# An antibody Fv against the BTB domain of Kelch-like protein 13

The target was the BTB domain of human Kelch-like protein 13, and the site was a mostly helical surface bordered by loops and a short stretch of strand.

Target sequence: CDVTLMPGDTDDAFPVHRVMMASASDYFKAMFTGGMKEQDLMCIKLHGVSKVGLRKIIDFIYTAKLSLNM

Starting Fv: VH: EVQLVQSGAEVKKPGESLKISCQAFGYTFDLAFYEWIRQMPGQGLEWIGLIFPAISKTNYNENFKGQATLSADKSSSTAYLQWSSLKASDTAMYFCARLGFDFETGEEREYWGQGTMVTVSS VL: DVVMTQTPLSLPVTPGEPASISCTSGQSLLYDGRFNLLHWYLQKPGQSPKLLIYKASNRFSGVPDRFSGSGSGTDFTLKISRVEAEDVGVYFCSQRLASPYTFGQGTKLEIK

This is the structural model for those sequences.
């Protein structure tokens, strides 16, 4: 894991792989590339995003990506 | 319904600056990326850069660094492109585009504004 | 900058017949061995570009199934199985692998 996403409504932390998220989504690719040079770990607080919503999207990207790419 | 409304056409002289706006309607402004792309007459598309207002992140086409400046005003839900020291070769239709993500459905959506024609002539 | 090359640049077609547009990139667009970060846009006359196909082969919401995309690495194709009058416009391929994001020159599709 090389970046941490945090929901807006809690202090929970969701460590993810930038490449995994970026490969599934132009949105996350744009978020994790450019303007951020050589940080090993980065935390991004997603104000307005719930813990439940963020968890579902991360799980979907990791699960659906494995299913769809086979 | 999501809509991006850009400011009106402009006629400029070489050496003048430009500031055009892109106002977003119908969704959360600061959790989307606002991109700027230009289209010179009879030619293709050039990506200028993007801004993510939620954390004030910008990424610029290196070819336009020092000329283009992207900004956003959360209170008016408006993204801005500023261009310094215009040249005749900067004559183009300038588009903004919104890349949003729906954290409830996983749906990713891309919408473009109507464009702003900028003419630079002596 | 990643160069994107489209052929043909002008494409006159008879309504009801198929059309095919080729896009070649100066480097592989396959990201992490998983997805090709190649998109297709249609700009109808007097309009802004609209996303048509994302990640080489996925139709964007609302896009008719007569449009399909294929290819991998550096060579990509957009196909229209039966061209309709509403398909007139300029088609652009675009890469999102590397900044700056770049576009092909455009292919103008016209009814002949």

Heavy- and light-chain residues carry the prefixes H: and L:, target residues carry none, and numbering is sequential along each chain. Every structure and every effect on binding described here was computed rather than measured.

In the starting model, the heavy chain gathered hydrophobic side chains around Tyr27, Phe28 and Met31, while the light chain lay against the stretch from Val19 to Lys29. Each mutant was made from the working design, the best one so far, and compared with it.

## The light-chain edge and the surroundings of Tyr27

The mutant combining L:D32V and L:F35L scored about level with the starting design, which was kept. Leucine packed on Ser23 as phenylalanine had, while valine only grazed Val19, where aspartate had packed. H:Leu31 gained contacts with Leu46 and His47, but H:Glu108 lost its hydrogen bond to Ser25 and H:Leu99 left Tyr27. Gains and losses may have cancelled.

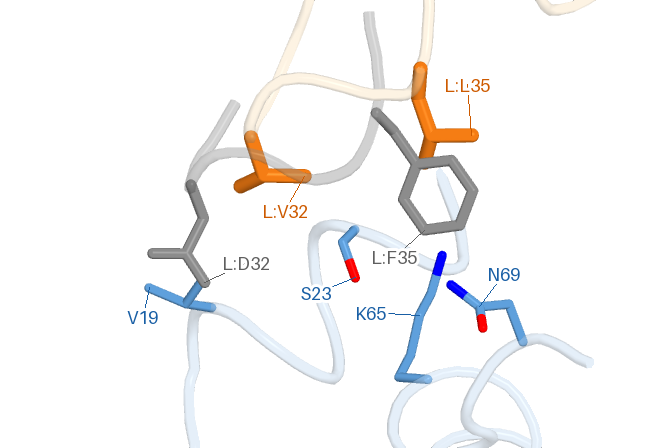
L:D32V and L:F35L near Val19 and Ser23, with old side chains in gray, new ones in orange and target residues in blue. In every panel, a dashed line is a polar contact in that particular model; the text counts only contacts that most of the models share.

Together, H:L99A, L:F35G and L:L97T were inferior by the score. No reliable pose emerged. H:Leu99 had packed on Asp26 and Tyr27, L:Phe35 had packed on Ser23, and the backbone of L:Leu97 had hydrogen-bonded to Lys29. Shortening all three probably removed useful packing surface.

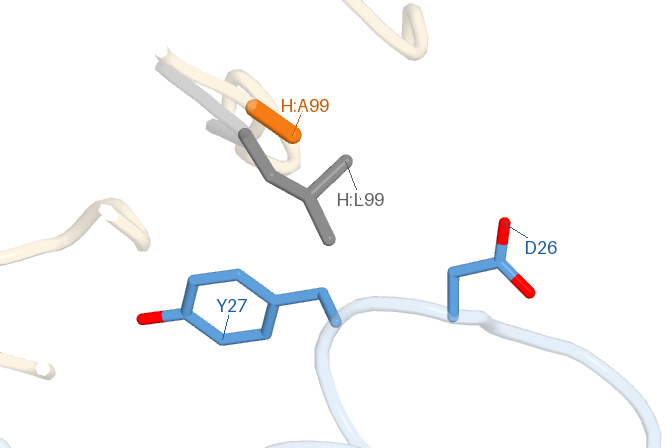
H:L99A overlaid on the earlier pose, beside Asp26 and Tyr27.

Larger residues at the same positions, H:L99F, L:F35Y and L:L97Y, also gave an inferior mutant. Its placement was again uncertain. The added bulk may have crowded the surface around Asp26 and Tyr27, though no single change could be blamed.

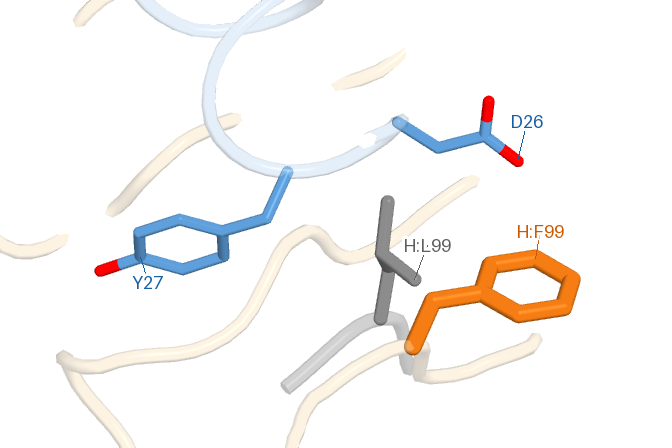
H:L99F overlaid on the earlier pose, beside Asp26 and Tyr27.

The score fell as well with H:K57I and H:N59P. H:Lys57 had donated hydrogen bonds to the backbone of Met31, Thr33 and Gly34, with H:Asn59 just reaching the last two. Neither isoleucine nor proline has a side-chain donor, and proline restricts the backbone, which might explain why the complex could not be modelled with confidence.

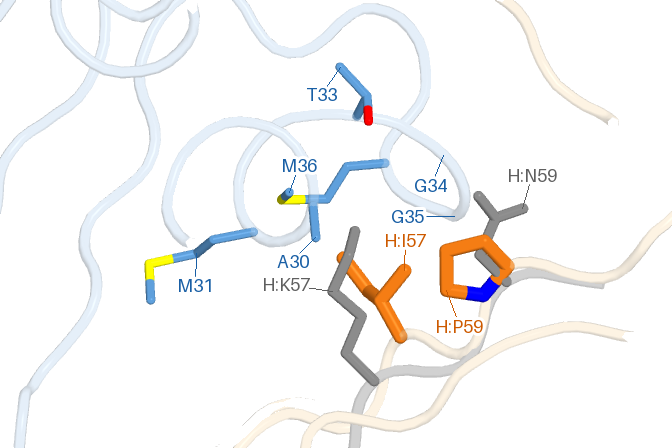
H:K57I and H:N59P overlaid on the earlier pose, near Met31, Thr33 and Gly34.

## The first loop of each chain and CDR-H3

The pair H:A32G and H:E107R proved superior by the score and was carried into the working design. Neither position made much contact: glycine gave up alanine's faint touch on Tyr27, and arginine brushed Asn69 where glutamate had made no steady contact. However, H:Leu31 now packed on Leu46 and H:Ile55 on Ile44. The benefit may therefore have been indirect, from the heavy chain settling against the target's hydrophobic strand.

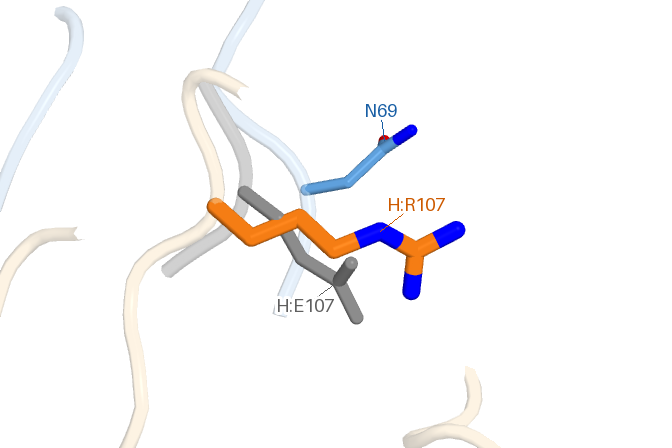
H:E107R beside Asn69.

On its own, L:D32G was superior and was also retained. Glycine kept only a trace of aspartate's contact with Val19, but neighbouring L:Tyr31 took up packing there. L:Arg34 moved from Lys65 to Met20, packing on it and hydrogen-bonding to its backbone, while H:Leu31 lost Leu46. Because the earlier mutant carrying valine here had brought no gain, glycine's flexibility seemed a likelier explanation than removal of the charge alone.

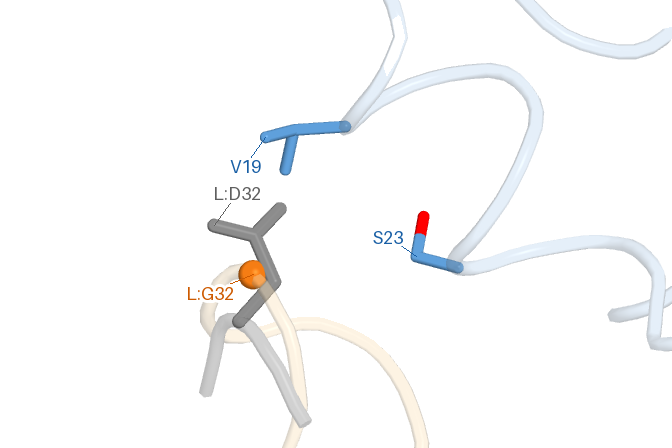
L:D32G beside Val19 and Ser23.

By the score, L:Y31R was far inferior. The tyrosine had spread across Val19, Ala22, Ser23 and Lys29, whereas arginine lost this packing and placed a positive charge near Lys29. L:Arg34 also lost its hold on Met20. A flat, neutral ring could lie along the hydrocarbon stem of Lys29, but a second cation was probably repelled.

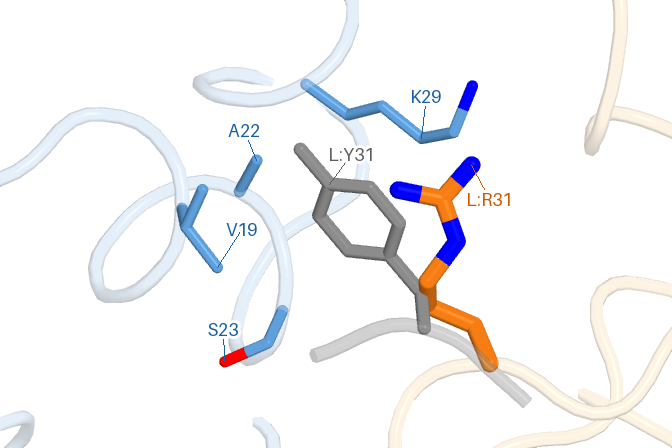
L:Y31R among Val19, Ala22, Ser23 and Lys29.

The mutant carrying H:F103I, H:G106L and L:L97W was far superior and became the working design. H:Phe103 had packed on Tyr27, Phe28, Leu46, Val49 and Leu54; in a shifted pose, the smaller isoleucine lay on Gly53 and Ile57 instead. H:Leu106 packed on Lys56 and Phe60, where glycine had offered no side chain, and L:Trp97 preserved the backbone hydrogen bond to Lys29.

H:Phe29 now reached Val49 and Gly53, and H:Leu31 traded its backbone hydrogen bond to Tyr27 for packing. H:Lys57 lost its bonds to Met31 and Thr33. Broader hydrophobic coverage plausibly outweighed these losses, although the contributions of the three changes could not be separated.

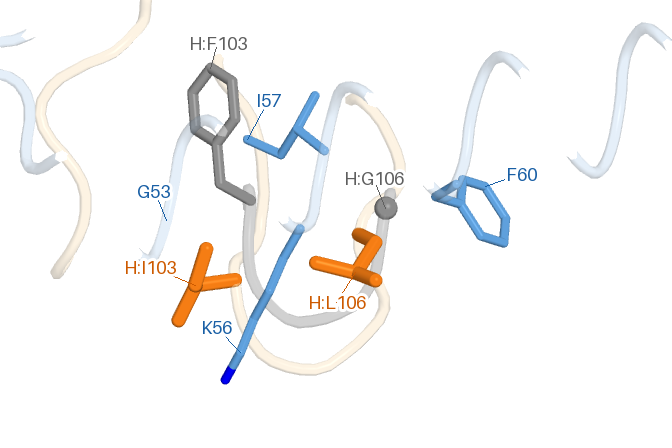
H:F103I and H:G106L near Gly53, Lys56, Ile57 and Phe60, with the old binder overlaid on the new pose.

## The hydrophobic face and the Asp26 region

Introducing H:F101K, H:L106K and L:L37F made the design far inferior. No dependable pose was found. H:Phe101 had rested on Tyr27, Phe28 and Ile57, H:Leu106 on Lys56 and Phe60, and L:Leu37 on Lys29. The two lysines would have brought charge onto a largely nonpolar face, one of them beside Lys56, which offered a likely explanation.

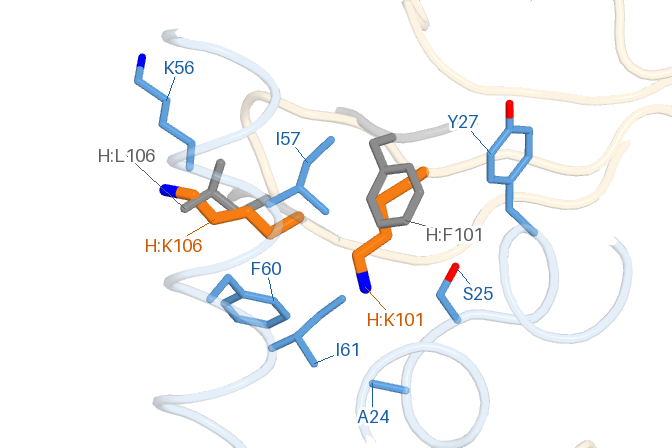
H:F101K and H:L106K with Tyr27, Lys56, Ile57 and Phe60.

The combination H:L31F, H:I103V and L:Y31H likewise scored as far inferior. H:Phe31 kept Tyr27 and Val49 and reached Ile57, but lost leucine's contacts with Phe28 and Leu46. The shorter H:Val103 retained Gly53 and gave up Ile57. L:His31 preserved tyrosine's packing and added Val19 and hydrogen bonds to Ser23. These gains apparently failed to offset a poorer hydrophobic fit in the heavy chain.

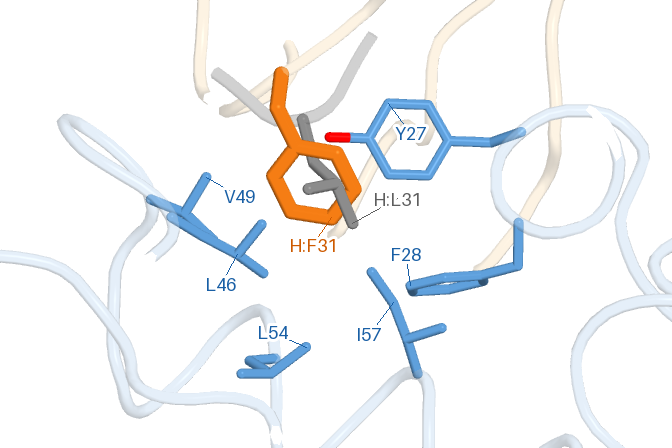
H:L31F among Tyr27, Phe28, Leu46, Val49 and Ile57.

With H:I103L, H:L106F and H:E108K, the mutant was far inferior by the score. Its pose was unresolved. The first two changes reshaped the side chains covering Gly53, Ile57, Lys56 and Phe60. The third removed a glutamate that had hydrogen-bonded to Ser25 and the backbone of Asp26 and Tyr27. Lysine might seem a better neighbour for Asp26, but its side chain cannot accept hydrogen bonds from backbone amides, and this may have mattered more.

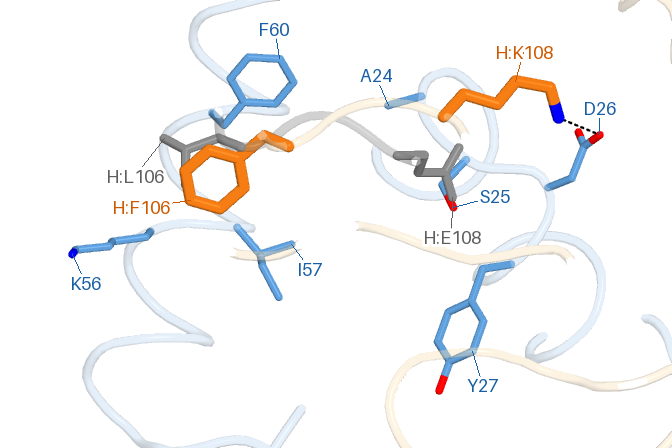
H:E108K and H:L106F with Ser25, Asp26, Tyr27, Lys56 and Phe60.

A far inferior score also followed from H:I55F, H:L99R and L:Y101D. The model gave no trustworthy placement. H:Ile55 had packed on Met31 and H:Leu99 on Asp26 and Tyr27, while L:Tyr101 had only skimmed Ala30. Arginine could in principle have paired with Asp26, but extra bulk and partly buried charges may have disrupted the fit.

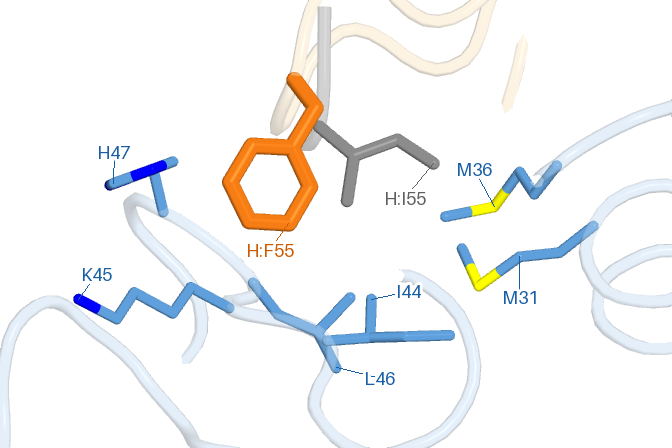
H:I55F overlaid on the earlier pose, near Met31, Ile44 and Leu46.

## Around Ala30, Tyr27 and Val49

The single change L:Y101M left the score essentially unchanged and was not kept. Methionine made no steady contact with the target, suggesting that tyrosine's light touch on Ala30 had contributed little.

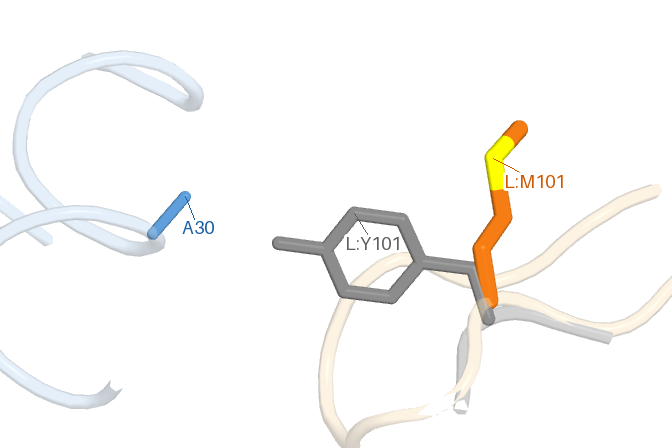
L:Y101M near Ala30.

H:G32V yielded a far inferior mutant. Glycine had only grazed Tyr27, and valine made no lasting contact. Yet the pose shifted, pulling H:Phe29 off Val49 and Gly53 and H:Leu31 off Phe28. A branched side chain probably distorted the loop that presented these neighbours, showing how a residue can matter with almost no contact of its own.

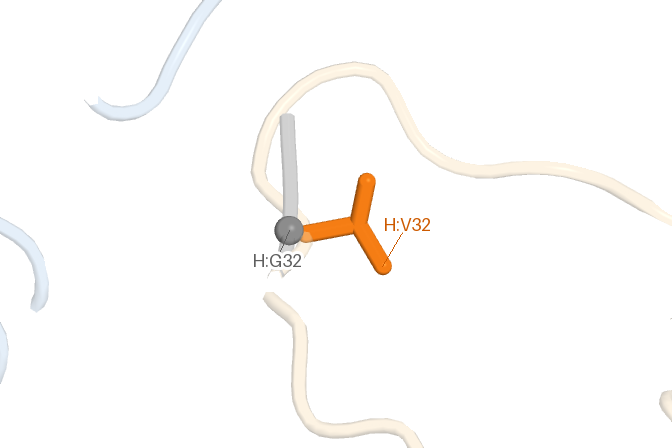
H:G32V, with the old binder overlaid on the new pose and no target residue close enough to be drawn.

When H:G32I, H:F101Q and L:F35L were combined, the result was far inferior too. No convincing pose was obtained. Isoleucine presumably posed the same problem as valine, while glutamine replaced the ring on Tyr27, Phe28 and Ile57 with a polar amide. L:Phe35 had packed on Ser23 and Leu68; leucine there had been tolerated in an earlier mutant, making it the least likely cause.

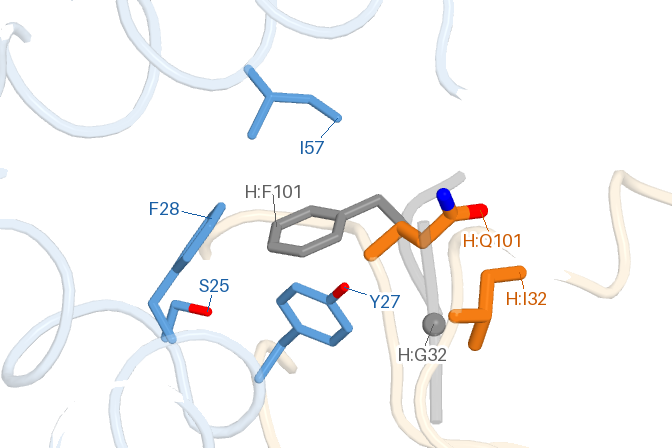
H:F101Q and H:G32I overlaid on the earlier pose, near Tyr27, Phe28 and Ile57.

The mutant with H:F29G, H:L50V and L:L37M was comparable to the working design and did not replace it. Methionine packed on Lys29 as leucine had, and valine lost a marginal contact with Ala30. More strikingly, the packing of H:Phe29 on Val49, Gly53 and Ile57 vanished, as did that of H:Ile103. The contacts did not explain why this cost so little.

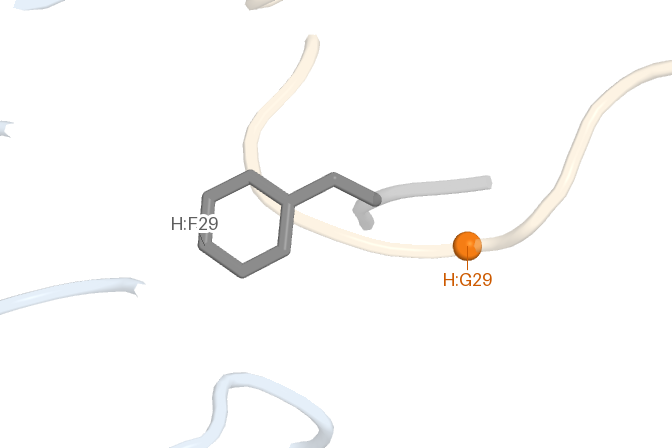
H:F29G, with the old binder overlaid on the new pose and no target residue close enough to be drawn.

H:L50M made no appreciable difference to the score and was set aside. Methionine packed on Ala30, which leucine had scarcely reached, but H:Phe33 and H:Asn59 lost their contacts with that residue, and L:Arg96 its packing on Asp26. The new contact seemed merely to replace existing ones.

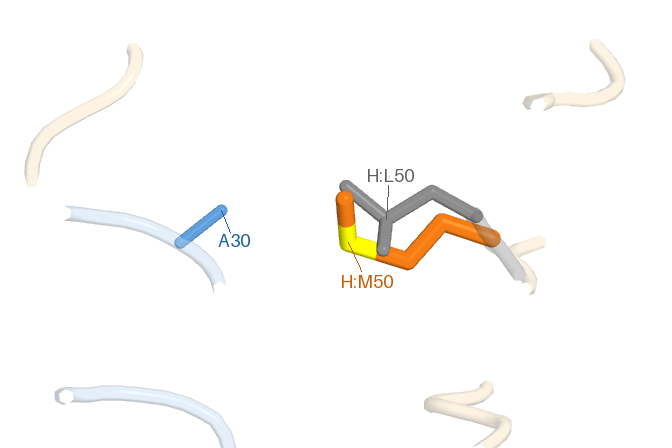
H:L50M beside Ala30.

The changes H:F52T, H:F101S and L:F35I were together far inferior by the score. They removed three aromatic rings: H:Phe52 from Tyr27, Ala30 and Met31, H:Phe101 from Tyr27, Phe28 and Ile57, and L:Phe35 from Ser23 and Leu68. Small polar residues could hardly have covered the surface around Tyr27, a probable reason why no well-defined pose remained.

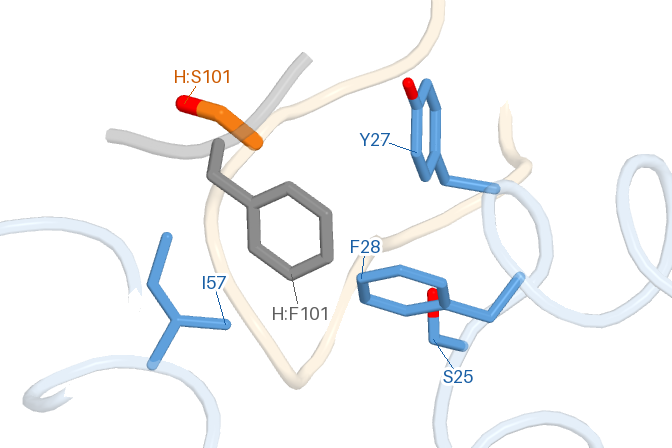
H:F101S overlaid on the earlier pose, near Tyr27, Phe28 and Ile57.

## What the target wants from a binder

The best design carried H:A32G, H:F103I, H:G106L, H:E107R, L:D32G and L:L97W. It was far superior to the start by the score, and its interface was predicted with confidence.

Final Fv: VH: EVQLVQSGAEVKKPGESLKISCQAFGYTFDLGFYEWIRQMPGQGLEWIGLIFPAISKTNYNENFKGQATLSADKSSSTAYLQWSSLKASDTAMYFCARLGFDIETLREREYWGQGTMVTVSS VL: DVVMTQTPLSLPVTPGEPASISCTSGQSLLYGGRFNLLHWYLQKPGQSPKLLIYKASNRFSGVPDRFSGSGSGTDFTLKISRVEAEDVGVYFCSQRWASPYTFGQGTKLEIK

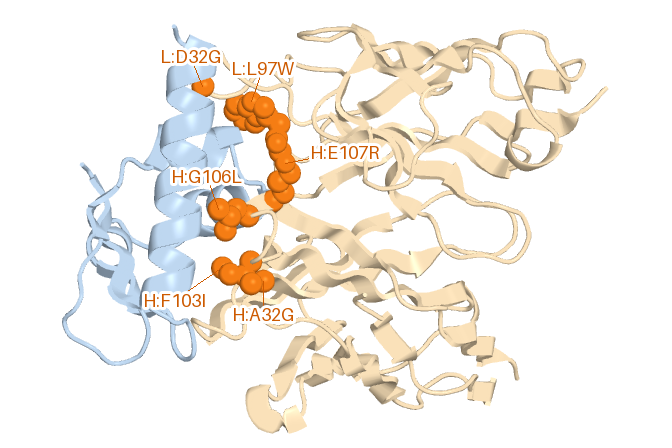
The final complex, with the target in pale blue, the binder in pale orange and side chains that differ from the start as orange spheres.

The predictions favored a hydrophobic cover over Tyr27, Phe28 and Met31, supplied by H:Leu31, H:Phe33, H:Phe52, H:Leu99 and H:Phe101. They also favored aliphatic side chains at H:103 and H:106, extending that cover along Gly53, Lys56, Ile57 and Phe60. Much of this evidence came from combined changes, so it described regions more securely than single residues.

Around Asp26, the best model retained a polar network: H:Glu108 bonded to Ser25 and the adjacent backbone, L:His39 hydrogen-bonded to Asp26, and L:Arg96 formed a salt bridge with it. Beside Lys29, the predictions preferred a neutral aromatic ring at L:31. They favored glycine at H:32 and L:32, apparently because it let neighbouring residues reach the target, while H:50 and L:101 each tolerated methionine without benefit.

The features to avoid, according to the predictions, were branched side chains at H:32, positive charge at L:31, and polar or charged replacements for the hydrophobic residues around Tyr27.